# A nanobody against an oxidized purine nucleoside triphosphate hydrolase

A tryptophan on a short helix marks one side of the binding site on this target, an oxidized purine nucleoside triphosphate hydrolase from Actinomycetes. Nearby lie largely hydrophobic strands, bordered by loops and a helix that carry charged side chains.

Target sequence: MTFTPVSLCLLTRTAADGRREVLLGRKKRGFGVGKVVGPGGHVESGESAAEAAARETTEETGLAVAVGDLRAAANVTFRFPAKPAWDMRVAVFTGERFAGEARETEELAPRWYPVDALPIDEMWSDNRLWLPQVLEGRRLDAAFVFAEDGETVAESHVAIVAEDWAE

Starting nanobody (VHH) sequence: EVQLVESGGGLVQPGGSLRLSCAASGRTFSAAFIGWFRQAPGQEREFVALIAPDGKEKDYSDSAKGRFTISRDNAKNTVYLQMNSLKPEDTGVYFCAAIYNIRYGSDYWGQGTQVTVSS

Computed backbone of the complex, before any changes:
């Protein structure tokens, strides 16, 4: 109702040299041009959050990912009191199984980044507060409130969600 | 599936004015942010102005503030950019874009309209 539903897909791999990497990309066009983000986007009517994550990944990078190979990793809420229309709820998924090779599209220039050397200064400011933990395998809920400029984090809450060992 | 068509570009003298229009068809226009971007040859597209779906929240680049005004008419599926006090530096192709989320996802773009500001 007050939040735009969004999905984000964080694909990881182990490179030939043993380092863990995550697929991100530099936005090529639009409002956030120049920022490094994961593949993702708006969840469409009649679509699950996981389906949106898979669809956006293919559209933006060319990689094929099955919904069943994605795991829910976080729910991140963004509030913009000065610009309430910007409010969004992001369902974050991770996955290690995919097909094809990432390719540049009109929207995104994908690149694999070492998980221990994320381009944090080129990403939106909240990412430093939650992204590393998700990539370490933590499942979390987070909420951020942004200052009047729409970019500076004014308030933050990050809570690790207990693992569901029952299945 | 969203089509965007810009109009209103042209040749104008420094200090002049132009009003650009962005007409949309297809998917729900009233659910999208609409942005104007411009591109000079050999440069990346740069942000000019953004208007929220309900028309209440607007953002401008530093170069546009005070000179340009973005507005929308959801009944007509149209967004406008009123450009006043035009300078040669404003020359470029102006694109409108439908943006359903400002951080993530693919944007939908028009083909652009040329604005040329010269004596």
């Amino acid at each position: 109702m007050t939040f735009t539903p969004v999905s984000l897909c964080l694909l990881t791999r182990t490179a030939a040299d043993g380092r863990r990497e995550v697929l991100l990309g530099r936005k090529k066009r639009g409002f956030g041009v120049g920022k490094v983000v994961g593949p993702g986007g708006h969840v469409e009517s009649g679509e699950s959050a996981a389906e949106a994550a898979a669809r956006e990944t293919t559209e933006e990078t060319g990689l094929a990912v099955a919904v069943g190979d994605l795991r829910a990793a976080a729910n991140v809420t963004f509030r913009f009191p000065a610009k309430p229309a910007w409010d969004m709820r992001v369902a974050v998924f991770t996955g290690e199984r995919f097909a094809g090779e990432a390719r540049e599209t009109e929207e995104l220039a994908p690149r694999w980044y070492p998980v221990d050397a994320l381009p944090i200064d080129e990403m939106w400011s909240d990412n430093r507060l939650w992204l590393p933990q998700v990539l370490e395998g933590r499942r979390l809920d987070a909420a951020f409130v942004f200052a009047e400029d729409g970019e500076t984090v004014a308030e933050s809450h990050v809570a690790i969600v207990a693992e569901d060992w029952a299945e | 599936e969203v089509q965007l068509v810009e109009s209103g570009g042209g040749l104008v003298q420094p200090g002049g004015s132009l009003r650009l229009s962005c007409a949309a068809s297809g998917r729900t226009f009233s659910a999208a942010f609409i942005g104007w971007f411009r591109q000079a040859p050999g440069q990346e597209r740069e942000f000019v102005a953004l208007i929220a779906p309900d028309g209440k929240e607007k953002d401008y680049s530093d170069s546009a503030k005070g000179r340009f005004t973005i507005s929308r008419d959801n009944a007509k599926n149209t967004v406008y950019l009123q450009m006043n006090s035009l300078k040669p530096e404003d020359t470029g192709v102006y694109f409108c874009a439908a943006i359903y989320n400002i951080r993530y996802g693919s944007d939908y773009w028009g083909q652009g309209t040329q604005v040329t500001v010269s004596s």

All structures and binding changes described here came from a computational model, and none was observed experimentally. Residues are numbered sequentially along each chain, without an antibody numbering scheme. Each design was built on and compared with the template, the best sequence up to that point. Substitutions always refer to the binder.

## F33I

With F33I in CDR1, predicted binding was essentially unchanged. Isoleucine lay against target A85 and W86, just as phenylalanine had, while a few hydrophobic contacts shifted elsewhere. This patch apparently accepted an aliphatic side chain as readily as the ring. The starting sequence remained the template.

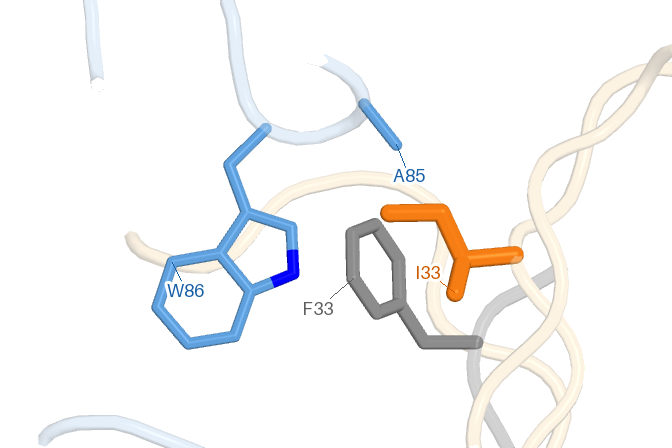
F33I beside target A85 and W86, with the old side chain in gray, the new one in orange and target residues in blue. The close-ups each come from a single predicted structure, whose polar contacts are dashed; only those that persist from model to model count as bonds in the text.

## P53S/R103H/G105H

P53S/R103H/G105H produced a large predicted loss, and the model could not place the binder reliably. In the template, P53 of CDR2 only grazed target A85. The two CDR3 residues did more: R103 rested against target F78, M88 and W124 and formed a salt bridge with D126, while G105 made a backbone-to-backbone hydrogen bond with target G40. Disturbing CDR3 was a plausible cause, but this design could not separate the three substitutions. None was kept.

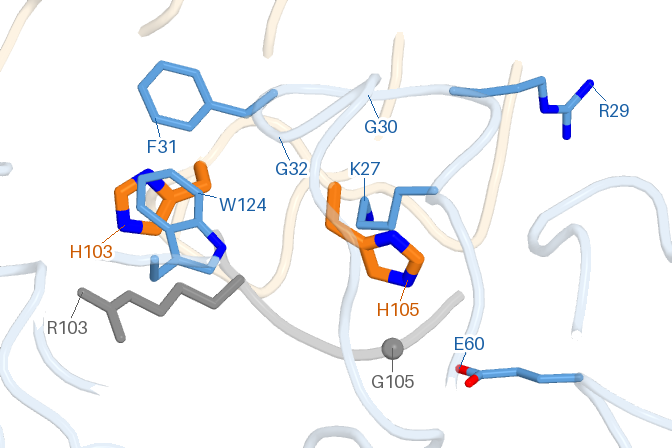
R103H and G105H, with the variant laid onto the earlier pose, near target K27, R29, F31, E60 and W124.

## A52M/E57V/D59M

The CDR2 combination A52M/E57V/D59M was predicted to impair binding. M52 made fuller contact with target A85 than alanine had. However, E57 had touched target K83 and A85 and hydrogen-bonded to the A85 backbone, whereas V57 found no lasting partner. M59 leaned on target K83 and W86 but could not reproduce the aspartate's salt bridge with K83. The added hydrophobic contact probably failed to repay the lost polar bonds, though the individual effects were unresolved. The template stayed as it was.

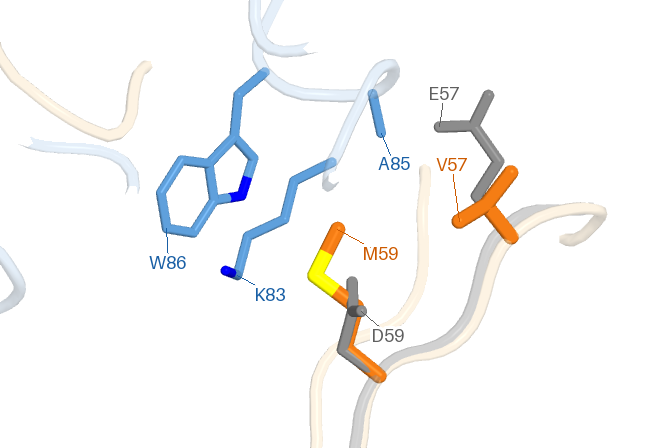
E57V and D59M near target K83, A85 and W86, with the old binder laid onto the new pose.

## D107E

D107E in CDR3 gave a predicted gain. The aspartate had formed a salt bridge with target K27, but it also sat near a like charge, the target's own E107. Glutamate, one methylene longer, kept the bridge and escaped that neighbor. It also contacted target G30 and made hydrogen bonds involving the backbone at target R29 and F31. Better reach into this loop and less repulsion may both have helped. This design became the template.

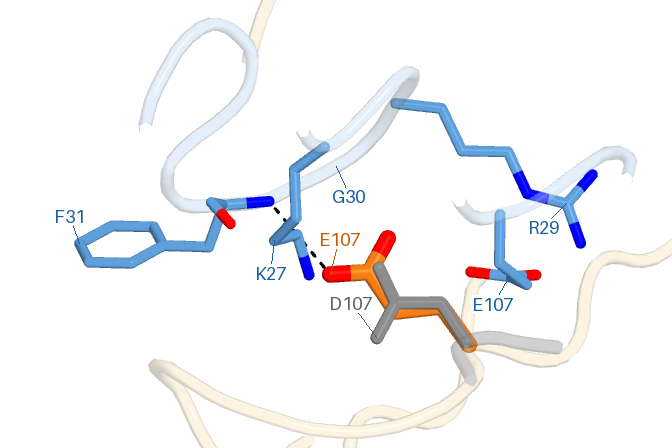
D107E among target K27, R29, G30, F31 and E107.

## S106D

The modelled interaction got weaker with S106D. Serine had rested against target E107. Aspartate instead hydrogen-bonded to the backbone of target H42, which put its negative charge near target E56. Binder G105 lost its bond to target G40, and binder E107 lost contacts with target R29 and G30. An acid in these acidic surroundings seems to have unsettled the neighboring loop residues, and it was not carried forward.

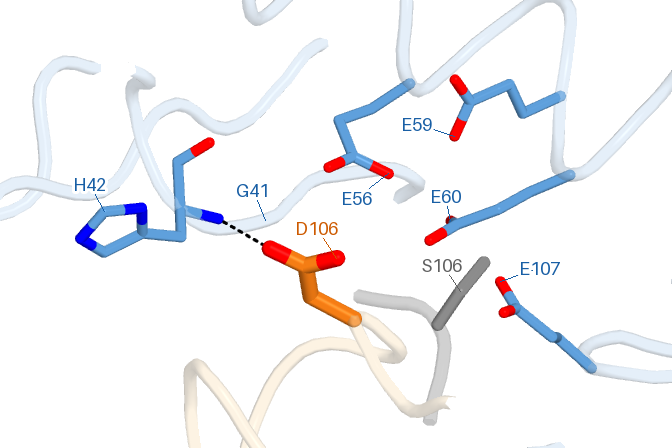
S106D near target H42, E56, E59, E60 and E107.

## E57Q

E57Q was predicted to improve binding. Glutamine retained the contacts with target K83 and A85 and the hydrogen bond to the A85 backbone, giving up the contact with P84. Framework residues F37 and F47 also met target G30 and F31, respectively. A neutral amide may be easier to bury than a carboxylate that forms no salt bridge, although the contacts alone did not establish the cause. The template now carried E57Q/D107E.

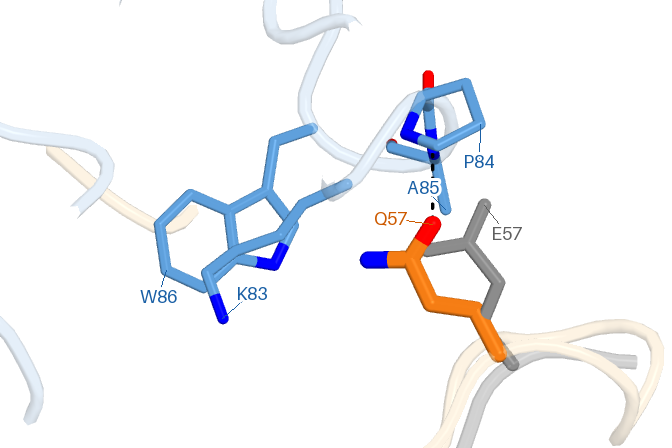
E57Q beside target K83, P84, A85 and W86.

## F33W

The F33W design was expected to be a weaker binder. Tryptophan touched the same target residues as phenylalanine, A85 and W86, so its extra bulk won no new partner. Elsewhere, binder F37 left target G30, and binder R27 approached the like-charged target R55. The larger ring may have nudged the whole binder into a poorer position. F33 was retained.

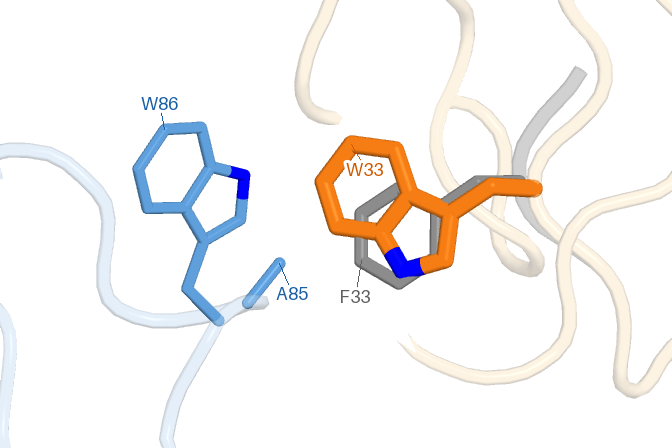
F33W against target A85 and W86.

## R103N

R103N led to a large predicted loss, with no dependable model of the complex. Arginine can lay its long side chain along hydrophobic groups, here target F78, M88 and W124, and still deliver a positive charge to target D126. Asparagine is short and neutral, so it presumably did neither job well. The template kept R103.

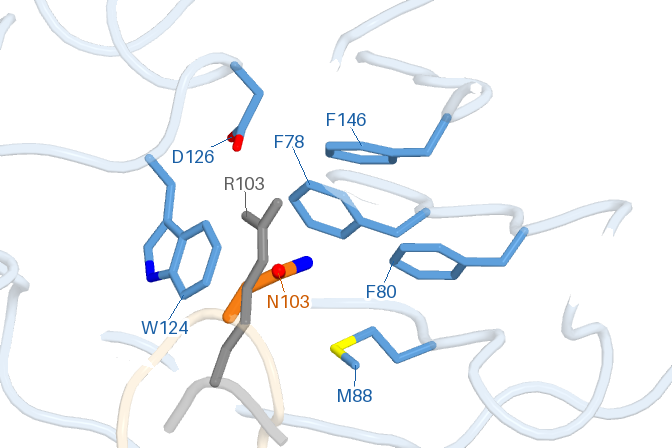
R103N with target F78, F80, M88, W124, D126 and F146.

## G105S

G105S was predicted to impair binding. Serine touched target E107, but the backbone hydrogen bond that glycine had made with target G40 disappeared. Binder S106 and E107 lost contacts as well. Glycine permits close backbone approaches and conformations that other residues disfavor, so even a small side chain may have been too much here. The substitution was dropped.

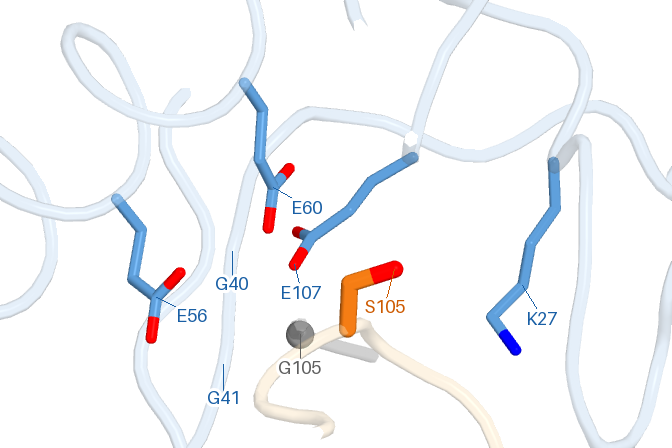
G105S near target K27, G40, G41, E60 and E107.

## F33T

With F33T, the modelled interaction got much weaker. Threonine made no consistent contact with the target, leaving A85 and W86 without their partner at this position. Binder F37, F47 and Q57 also lost contacts. Threonine is branched like the tolerated isoleucine but smaller and more polar, which suggested that this position needed enough hydrophobic bulk to reach the helix. The template was unchanged.

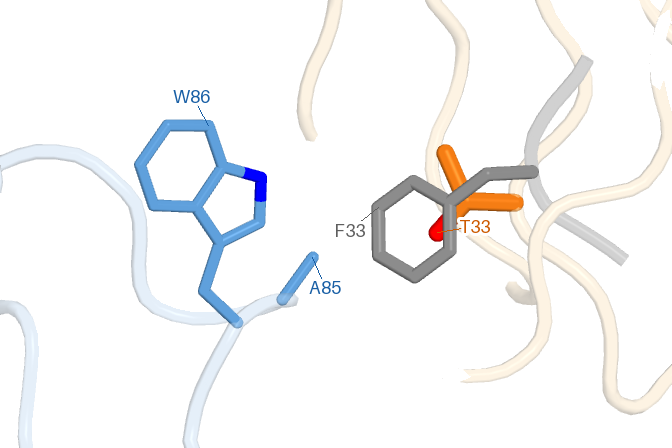
F33T opposite target A85 and W86.

## Y104V

Y104V in CDR3 brought a predicted loss. Tyrosine had spanned target V6, L8, V37, G40 and M88. Valine kept V6, L8 and G40 and picked up V90, but no longer touched V37 or M88. Binder F37 and F47 also came away from the target. A small hydrophobic side chain probably filled this broad surface less well than the ring, and Y104 stayed.

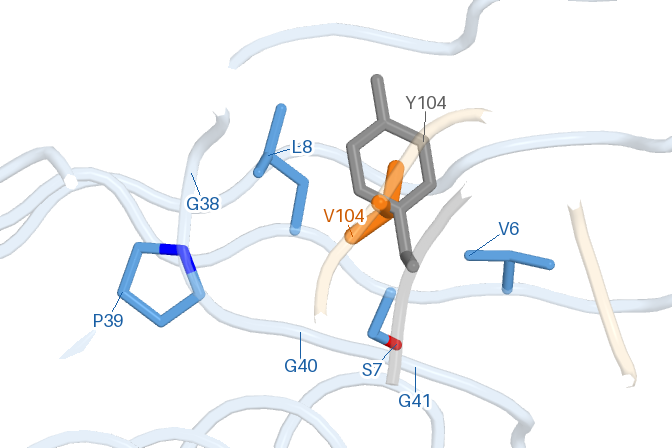
Y104V near target V6, L8, G38, P39 and G40.

## G105R

The G105R design was expected to be a much weaker binder, and its position on the target was uncertain. Although acidic target residues lay nearby, arginine put a long side chain where the template's backbone had bonded directly to target G40. Together with G105S, this suggested that space or backbone geometry mattered more here than charge. Glycine was kept.

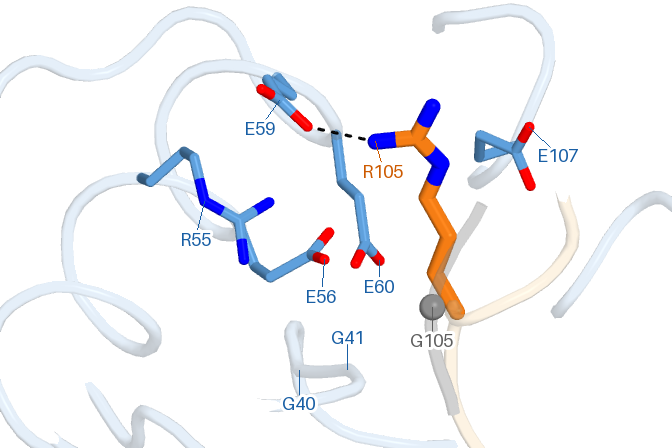
G105R with target G40, G41, R55, E56, E60 and E107.

## R103S

R103S caused a large predicted loss and left no trustworthy binding arrangement. Like asparagine, serine lacked both the length to cover target F78, M88 and W124 and the charge to pair with D126. Because both replacements removed both features, their relative importance remained unknown. R103 stayed in the template.

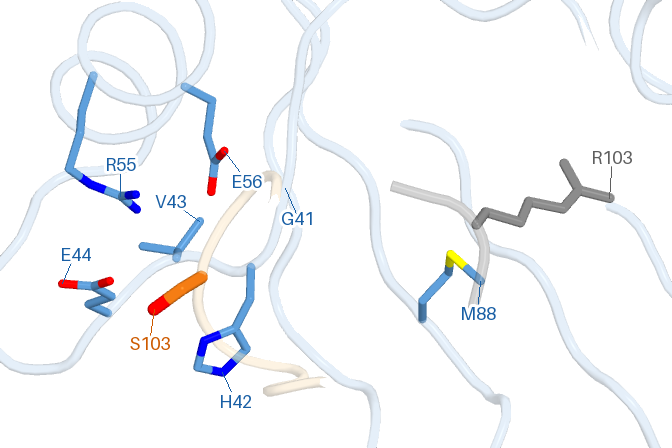
R103S, with the variant laid onto the earlier pose, near target H42, E44, R55, E56 and M88.

## Y100R

The modelled interaction got stronger with Y100R in CDR3. Tyrosine had simply rested on target H42. Arginine preserved that contact, added a hydrogen bond to H42 and formed a salt bridge with target E44. Its long, positively charged side chain apparently suited this polar edge of the site better. Y100R joined E57Q/D107E in the template.

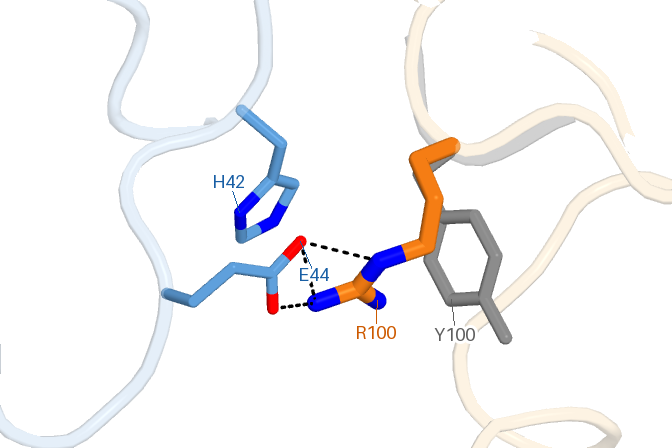
Y100R beside target H42 and E44.

## D59E/S106L/E107T

D59E/S106L/E107T yielded a predicted gain. At binder position 59, glutamate kept the salt bridge with target K83 and the contact with W86, and also lay along the K83 side chain. Where serine had touched only target E107, L106 reached target E59 and E60 too, plausibly against their methylene groups. T107 gave up the salt bridge with target K27 and only brushed target E107, but removed the like-charge pairing with it. Binder W109 gained a hydrogen bond to that same glutamate, while binder R45 moved near the like-charged target R29.

Better packing and less repulsion may have outweighed the lost bridge, but no single substitution could be credited. All three were kept.

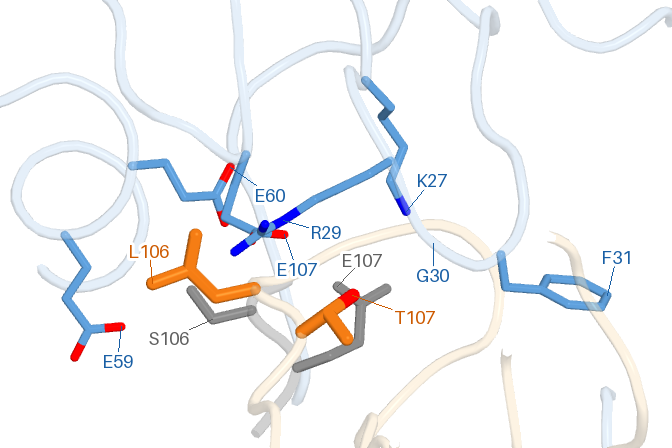
S106L and E107T near target K27, R29, E59, E60 and E107.

## The resulting design

The best design overall carried E57Q/D59E/Y100R/S106L/D107T relative to the start. It showed a large predicted gain over that sequence, and its interface was modelled with confidence.

Final sequence: EVQLVESGGGLVQPGGSLRLSCAASGRTFSAAFIGWFRQAPGQEREFVALIAPDGKQKEYSDSAKGRFTISRDNAKNTVYLQMNSLKPEDTGVYFCAAIRNIRYGLTYWGQGTQVTVSS

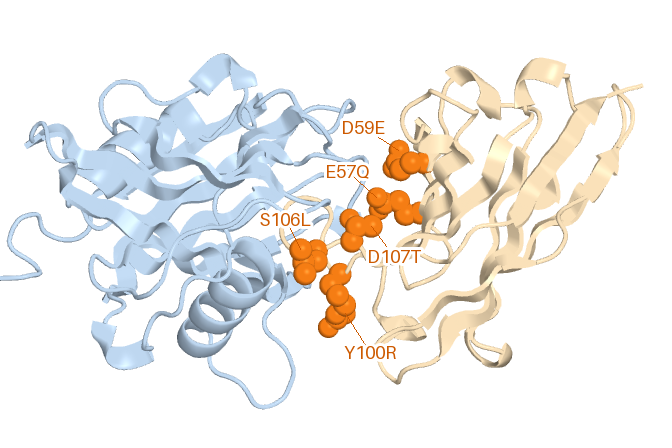
The final complex, with the target in pale blue, the binder in pale orange and side chains that differ from the start as orange spheres.

## What this target wants from a binder

The predictions favor an interface centered on CDR3. Binder position 103 needs arginine, which combines contact with target F78, M88 and W124 and a salt bridge to D126. Position 104 prefers tyrosine to valine over the hydrophobic strands, and position 105 needs glycine for its backbone bond to target G40. At position 100, arginine suits target H42 and E44.

Around target K83, A85 and W86, the model favors phenylalanine or isoleucine at binder position 33, glutamine at 57 and an acidic residue at 59. Leucine at 106 and threonine at 107 were favored in combination with D59E, so the salt bridge to target K27 appears dispensable.

The predictions argue against short side chains at binder positions 103 and 104, added bulk at 105, aspartate at 106, tryptophan or threonine at 33, and trading the polar bonds of CDR2 for hydrophobic contact.